# A nanobody meets an XRE family regulator, mutation by mutation

Let us begin with an aspartate. It sits on a helix of our target, an XRE family transcriptional regulator from Pseudomonadota, and our starting nanobody meets it with a hydrogen bond, a salt bridge and close packing all at once. Every structure and binding effect we discuss is computed rather than measured.

Here is the target: MFKNGMRPVHPGEVLREDFQSEMGFSAAALARALNVSTPTVNNILLERGGVSADMALRLAICLDTTPEFWLNLQTAYELRKAEQEHGDEIAAAVHRLVA

And here is the starting nanobody: AVQLQASGGGFVQPGGSLRLSCAASGFPVYIYDIGWFRQAPGKEREFVSAIGGFSGSTYYADSVKGRFTISRDNSKNTVYLQMNSLRAEDTATYYCARALGGRPDGLSLARNYRVWGQGTQVTVSS

We number each chain sequentially, without an antibody scheme, which makes that aspartate D18. The binder surrounds it with Y32 from CDR1 and with R98 and L100 from CDR3, and L100 also rests on target F19. Elsewhere in CDR3, R103 pairs with target D64, R114 pairs with target E22, and G102 hydrogen bonds, backbone to backbone, with target T66.

Binder I31 in CDR1 and F54 in CDR2 share target L73, with F54 also covering N72. Binder P28 lies against target M6 and V9, and framework N77 against M6.

## I31L + F54S

Our first candidate, I31L + F54S, is predicted to destabilize the complex. Both original residues pack against target L73, and after the mutations the binder cannot be placed reliably. Trading an aromatic ring for a small polar serine plausibly gives up hydrophobic packing, but the reshaped side chain at 31 may share the blame.

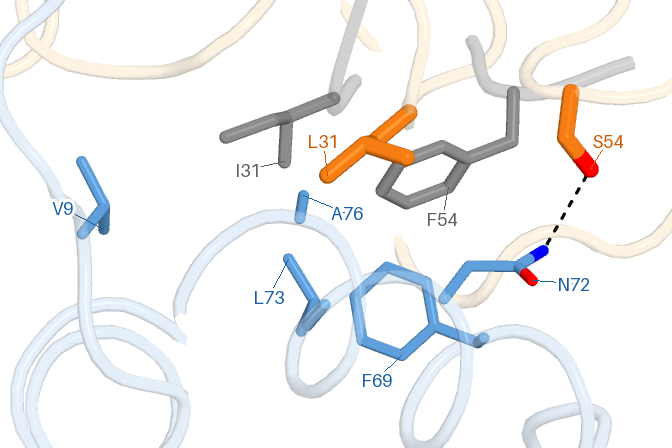
I31L + F54S near target N72 and L73, with old side chains in gray, new ones in orange and target residues in blue. These views use one predicted model apiece and draw its polar contacts as dashes; the text goes by what most predictions agree on, which may be fewer bonds.

## G102Y + R114S

G102Y + R114S, both in CDR3, is predicted to be damaging. Beforehand, G102 bonds to the backbone of target T66 and R114 pairs with target E22; afterward, we have no trustworthy pose. Serine cannot form that salt bridge, and tyrosine may crowd a close approach between backbones. Either could be responsible.

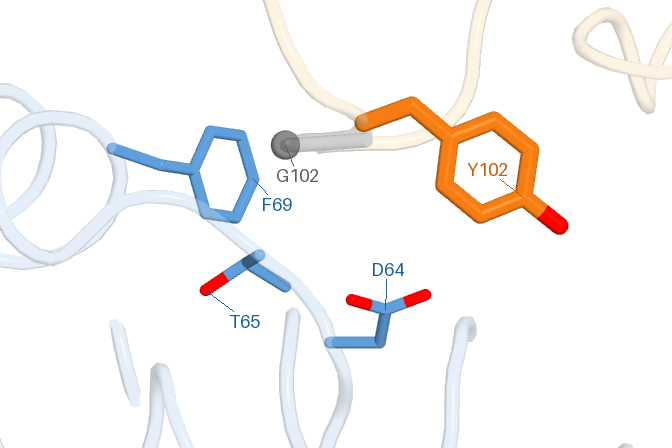
G102Y beside target D64, T65 and F69.

## G101Y

G101Y is predicted to be tolerated, with no clear gain. This CDR3 glycine only grazes target T65 and F69. The tyrosine packs against target F19, but binder L100 loses its own contact there, so we may simply be exchanging one piece of packing for another.

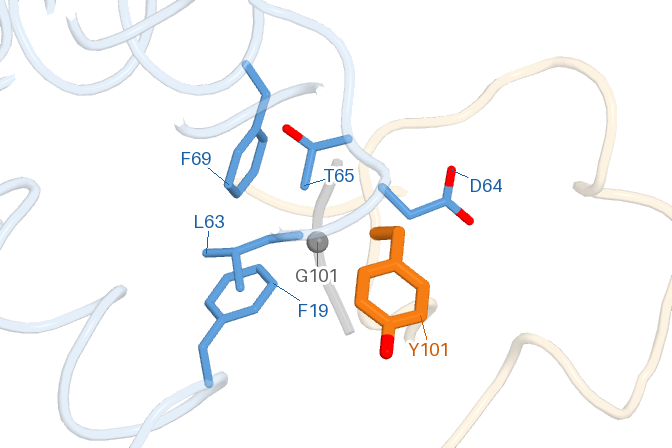
G101Y with target F19, T65 and F69.

## G101I + G102N

Together, G101I + G102N are predicted to leave stability about where it was. The isoleucine finds no lasting partner, and the asparagine only brushes target T65, T66 and F69, without the old backbone bond. The binder shifts, however, bringing its F54 and L100 onto target F69, which may compensate.

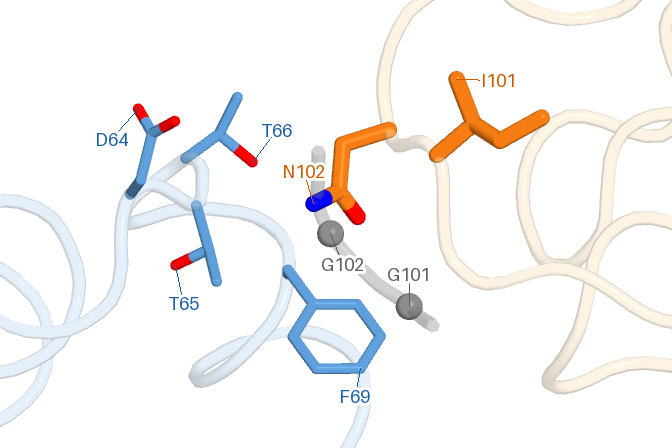
G101I + G102N near target T65, T66 and F69.

## P104N

Further along CDR3, P104N is predicted to be neutral. Neither proline nor asparagine makes a sustained contact with the target, and the loop does not appear to depend on proline's rigidity here.

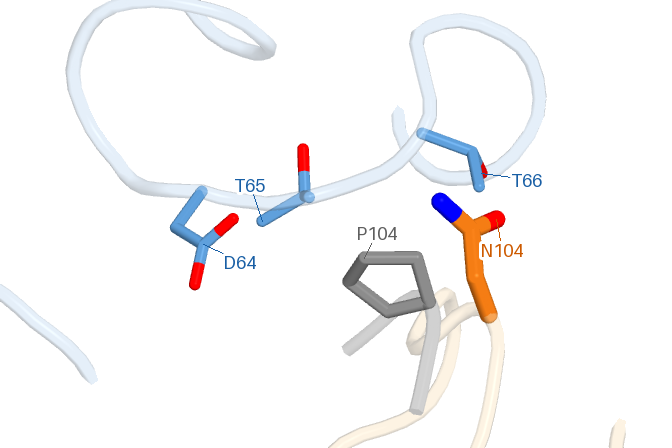
P104N, shown with target D64, T65 and T66.

## Y32F

In CDR1, Y32F is predicted to be tolerated. Removing the hydroxyl removes the hydrogen bond to target D18, but the ring stays against that aspartate and also reaches target F69. Perhaps the ring matters more than the hydroxyl, or the new packing offsets the loss.

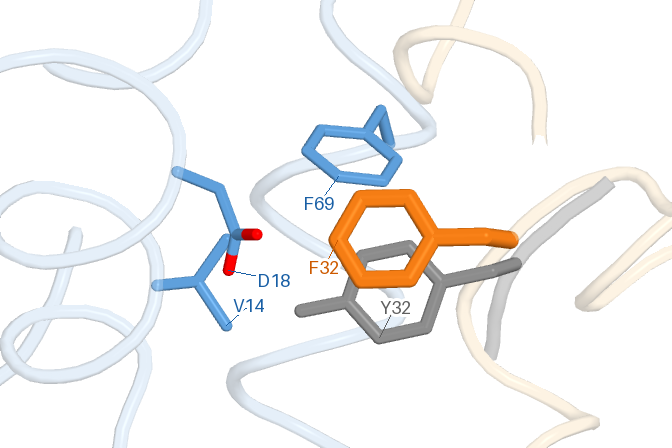
Y32F alongside target V14, D18 and F69.

## P28M + G102W

The candidate P28M + G102W is predicted to destabilize the complex. It replaces a CDR1 proline lying on target M6 and V9, along with the glycine bonded to target T66, and its pose is too uncertain to read. Since asparagine is accepted at 102, we might suspect large aromatics in particular, but neither tyrosine nor tryptophan is tested alone.

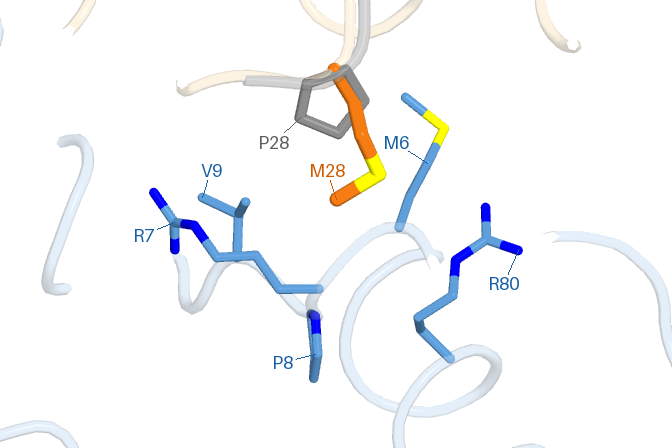
P28M, laid onto the earlier design's pose, near target M6, R7 and V9.

## G52A

Adding a methyl group in CDR2 with G52A is predicted to make little difference. Neither residue holds a contact with the target. The binder does move, and its L100 comes off target F19, apparently at little net cost.

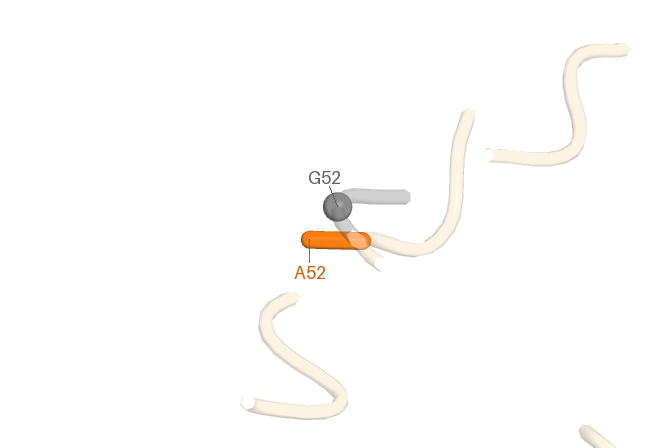
G52A, with no target residue close enough to draw.

## F54L

F54L is predicted to be tolerated. Leucine keeps the packing on target N72 and L73 and adds A76, suggesting that an aliphatic side chain can stand in for the ring. Meanwhile, binder Y30 gains a hydrogen bond to the backbone of target R7, and binder L100 loses target F19.

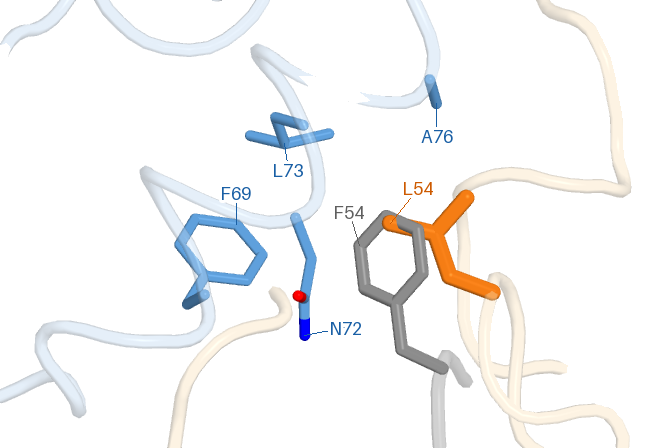
F54L against target F69, N72, L73 and A76.

## I31L + G101E

I31L + G101E is predicted to be severely damaging. We start with I31 on target L73 and G101 skimming target T65 and F69, and end without a dependable pose. Glutamate may be unwelcome near acidic target D64. But notice that I31L also appears in our first candidate, so we cannot assign the damage to charge alone.

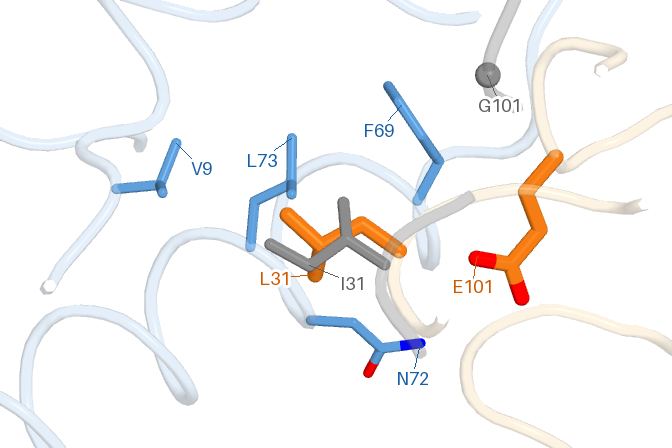
I31L + G101E with target V9, F69, N72 and L73.

## G101S + G102V

Predicted stability is essentially unchanged by G101S + G102V. In a shifted pose, serine packs against target F69, which glycine only grazes, while valine gives up the bond to target T66 and finds no stable replacement. The gain and the loss may cancel.

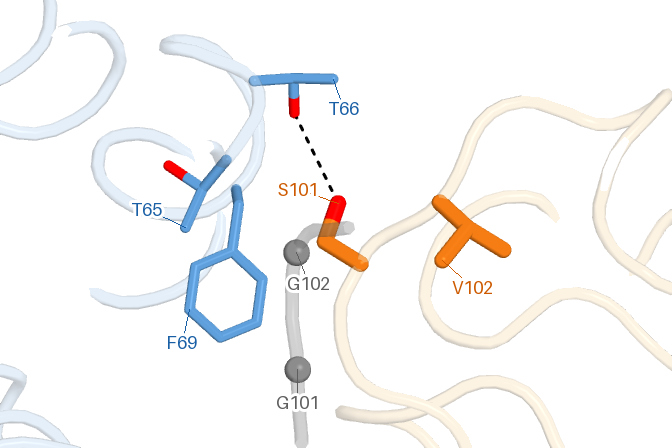
G101S + G102V beside target T65, T66 and F69.

## G26D

G26D, in CDR1, is predicted to be neutral. Where glycine scarcely reaches target R7, aspartate forms a salt bridge and a hydrogen bond from its backbone, while binder L100 loses target F19. A new charge pair must repay the cost of shedding water, which may limit its value. The starting nanobody remains the best design so far.

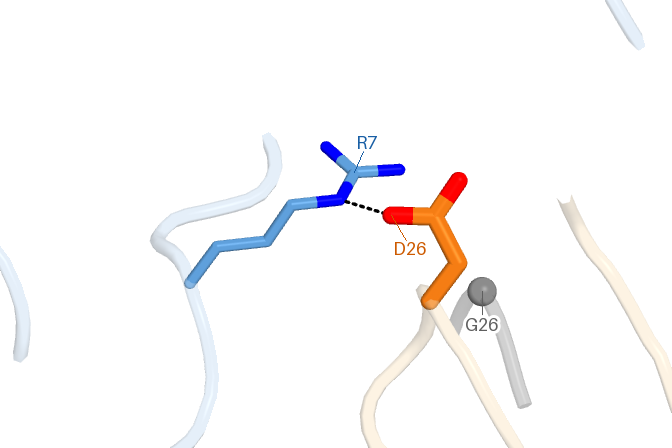
G26D next to target R7.

## G106R

G106R is predicted to stabilize the complex. This CDR3 glycine has no regular partner, whereas arginine reaches target D64 and forms a salt bridge. The pose also shifts, adding target F69 to the packing of binder L100. A long, positive side chain suits this acidic spot, though the benefit could also come from the repositioning. We carry G106R forward.

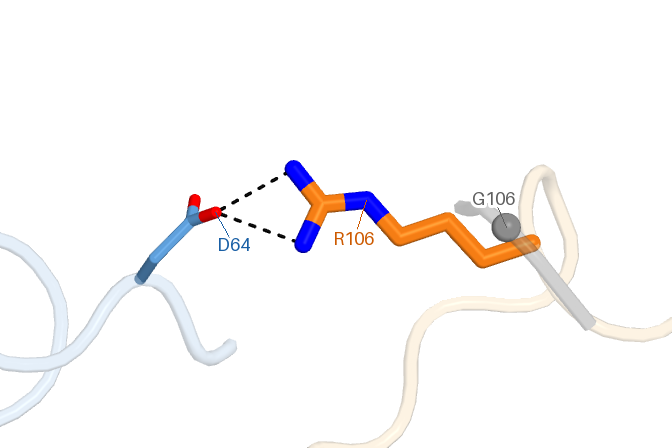
G106R next to target D64.

## L100V

On that background, L100V is predicted to be advantageous. Valine packs against the same target residues as leucine: D18, F19 and F69. Around it, binder R114 trades a hydrogen bond to the D18 backbone for a salt bridge with target E22, and binder G101 loses a hydrogen bond to target T66. The shorter, beta-branched side chain may seat the loop better, although the contacts do not settle this. L100V joins G106R in the best design so far.

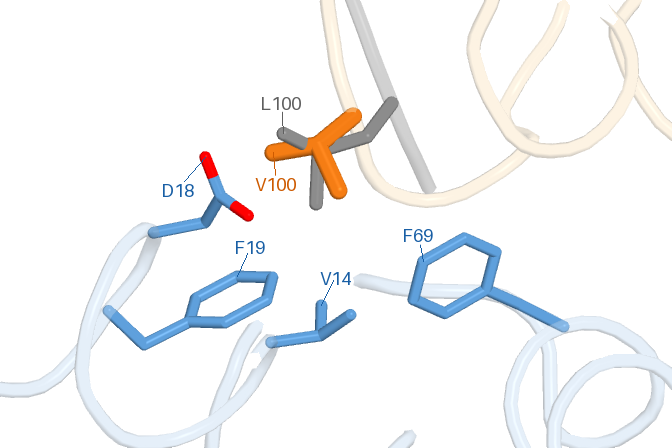
L100V among target V14, D18, F19 and F69.

## R103P + A110P

Putting prolines into CDR3 with R103P + A110P is predicted to destabilize the complex. R103 lies along target D64, T65 and T66 and forms a salt bridge with D64; proline merely brushes T66. Binder R114 also loses its pairing with target E22. Losing the arginine is the likelier cause, since position 110 has no persistent contact either way, but a proline there could still distort the loop.

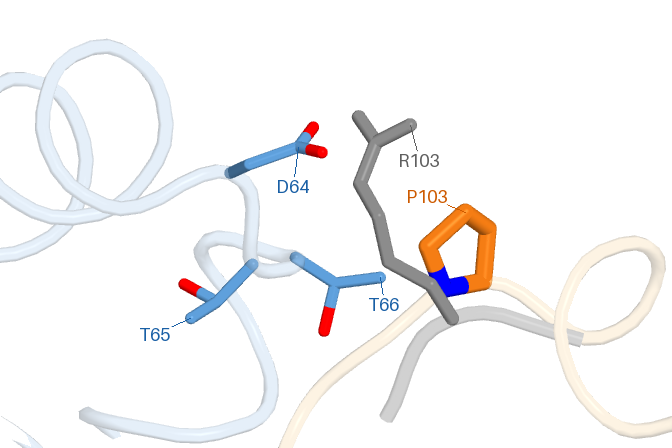
R103P beside target D64, T65 and T66.

## F27L + G53P

F27L + G53P is predicted to stabilize the complex. In CDR1, a phenylalanine that hardly meets target M6 becomes a leucine packed against target E13. In CDR2, position 53 goes from no lasting contact to a light touch on target F69.

The effects spread. Binder R98 gains a salt bridge with target E22, binder G101 and R114 recover their hydrogen bonds to target T66 and the D18 backbone, and binder I31 loses target V9. Leucine's fit or proline's stiffness might be responsible, so we credit the pair, and both enter the best design so far.

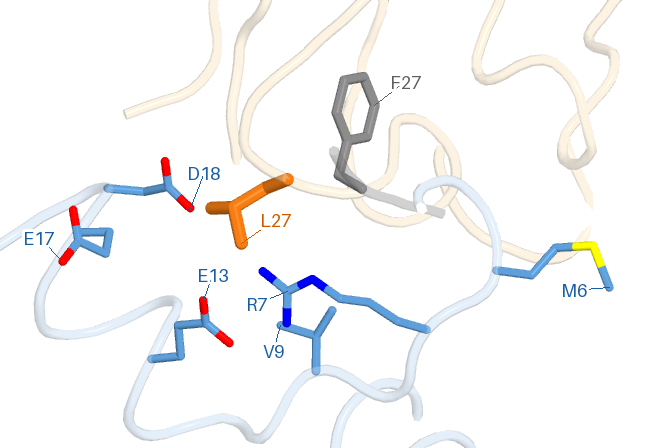
F27L with target M6, V9, E13 and E17.

## F54Y

F54Y is predicted to destabilize the complex sharply. Phenylalanine packs against target F69, N72 and L73; tyrosine keeps N72 and reaches A76, but leaves F69 and L73. New hydrogen bonds from binder R103 to the backbones of target D64 and T65 do not rescue it, nor does binder N74 settling on target M6. Recall that leucine is tolerated here in the starting design. The likely problem is the hydroxyl, which is costly to bury against a nonpolar surface.

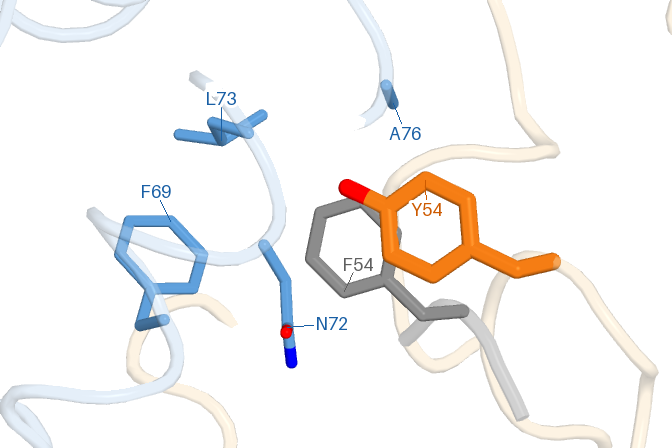
F54Y near target F69, N72, L73 and A76.

## G101K

G101K is predicted to be highly damaging. Lysine gains a salt bridge with target D64 and keeps the bond between its backbone and that of target T66, but glycine's additional hydrogen bond to T66 disappears. So does the bond from binder R114 to the backbone of target D18. With binder R103 and R106 already serving D64, more positive charge may add little while disturbing the loop.

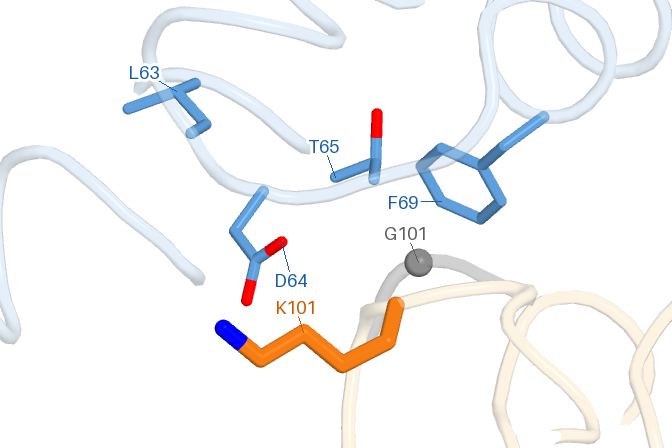
G101K beside target D64, T65 and F69.

## G101L

With G101L, we see a large predicted destabilization. Leucine loses glycine's hydrogen bonds to target T66 and only skims D64, T65 and T66. Binder R103 no longer packs against D64, and binder R114 loses the backbone of target D18, though binder N74 gains target M6. Since the starting design accepts tyrosine, isoleucine or serine at 101, the need for glycine probably arises from how the loop now sits.

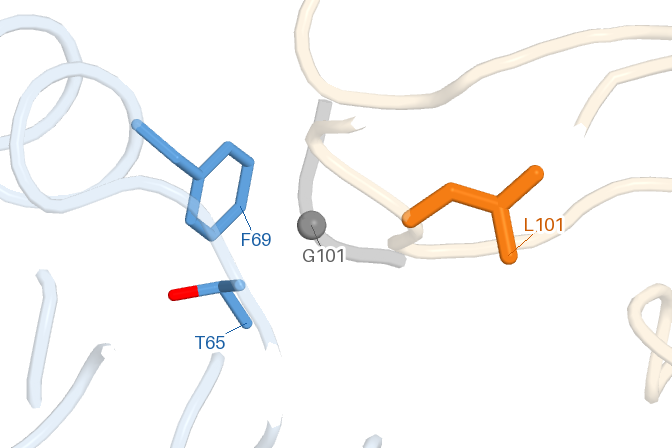
G101L near target T65 and F69.

## F27L + G53P + L100V + G106R

The best design overall carries F27L + G53P + L100V + G106R. It is predicted to form a far more stable complex than the starting nanobody, and its interface is modelled with confidence.

Here is its sequence: AVQLQASGGGFVQPGGSLRLSCAASGLPVYIYDIGWFRQAPGKEREFVSAIGPFSGSTYYADSVKGRFTISRDNSKNTVYLQMNSLRAEDTATYYCARAVGGRPDRLSLARNYRVWGQGTQVTVSS

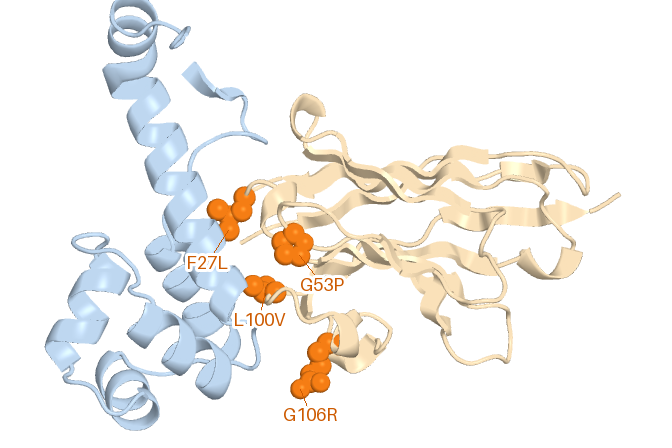
The whole final complex, with the target in pale blue, the binder in pale orange and side chains that differ from the start as orange spheres.

So what does this target want from a binder? The predictions favor arginines facing its acidic residues: binder R98 and R114 at target D18 and E22, and binder R103 and R106 at target D64. They also favor well-fitted nonpolar side chains, with valine at binder 100 against target D18, F19 and F69, and phenylalanine at binder 54 against target F69, N72 and L73. Leucine is a plausible alternative at 54.

In CDR1, the favored design keeps an aromatic ring at 32 against target D18, I31 on target L73, and P28 on target G5, R7 and V9. Binder L27 and P53 are supported as a pair. In the final CDR3 arrangement, the predictions favor glycine at 101, its backbone bonded to target T66.

They argue against tyrosine at binder 54 and against lysine or leucine at 101 in that arrangement. More tentatively, because the evidence comes from paired mutations, they discourage large aromatics at 102, leucine at 31, and removing R103 or R114. Finally, a new salt bridge can accompany a predicted gain, no change or a heavy loss, so judge each one together with what happens to the packing and backbone bonds around it.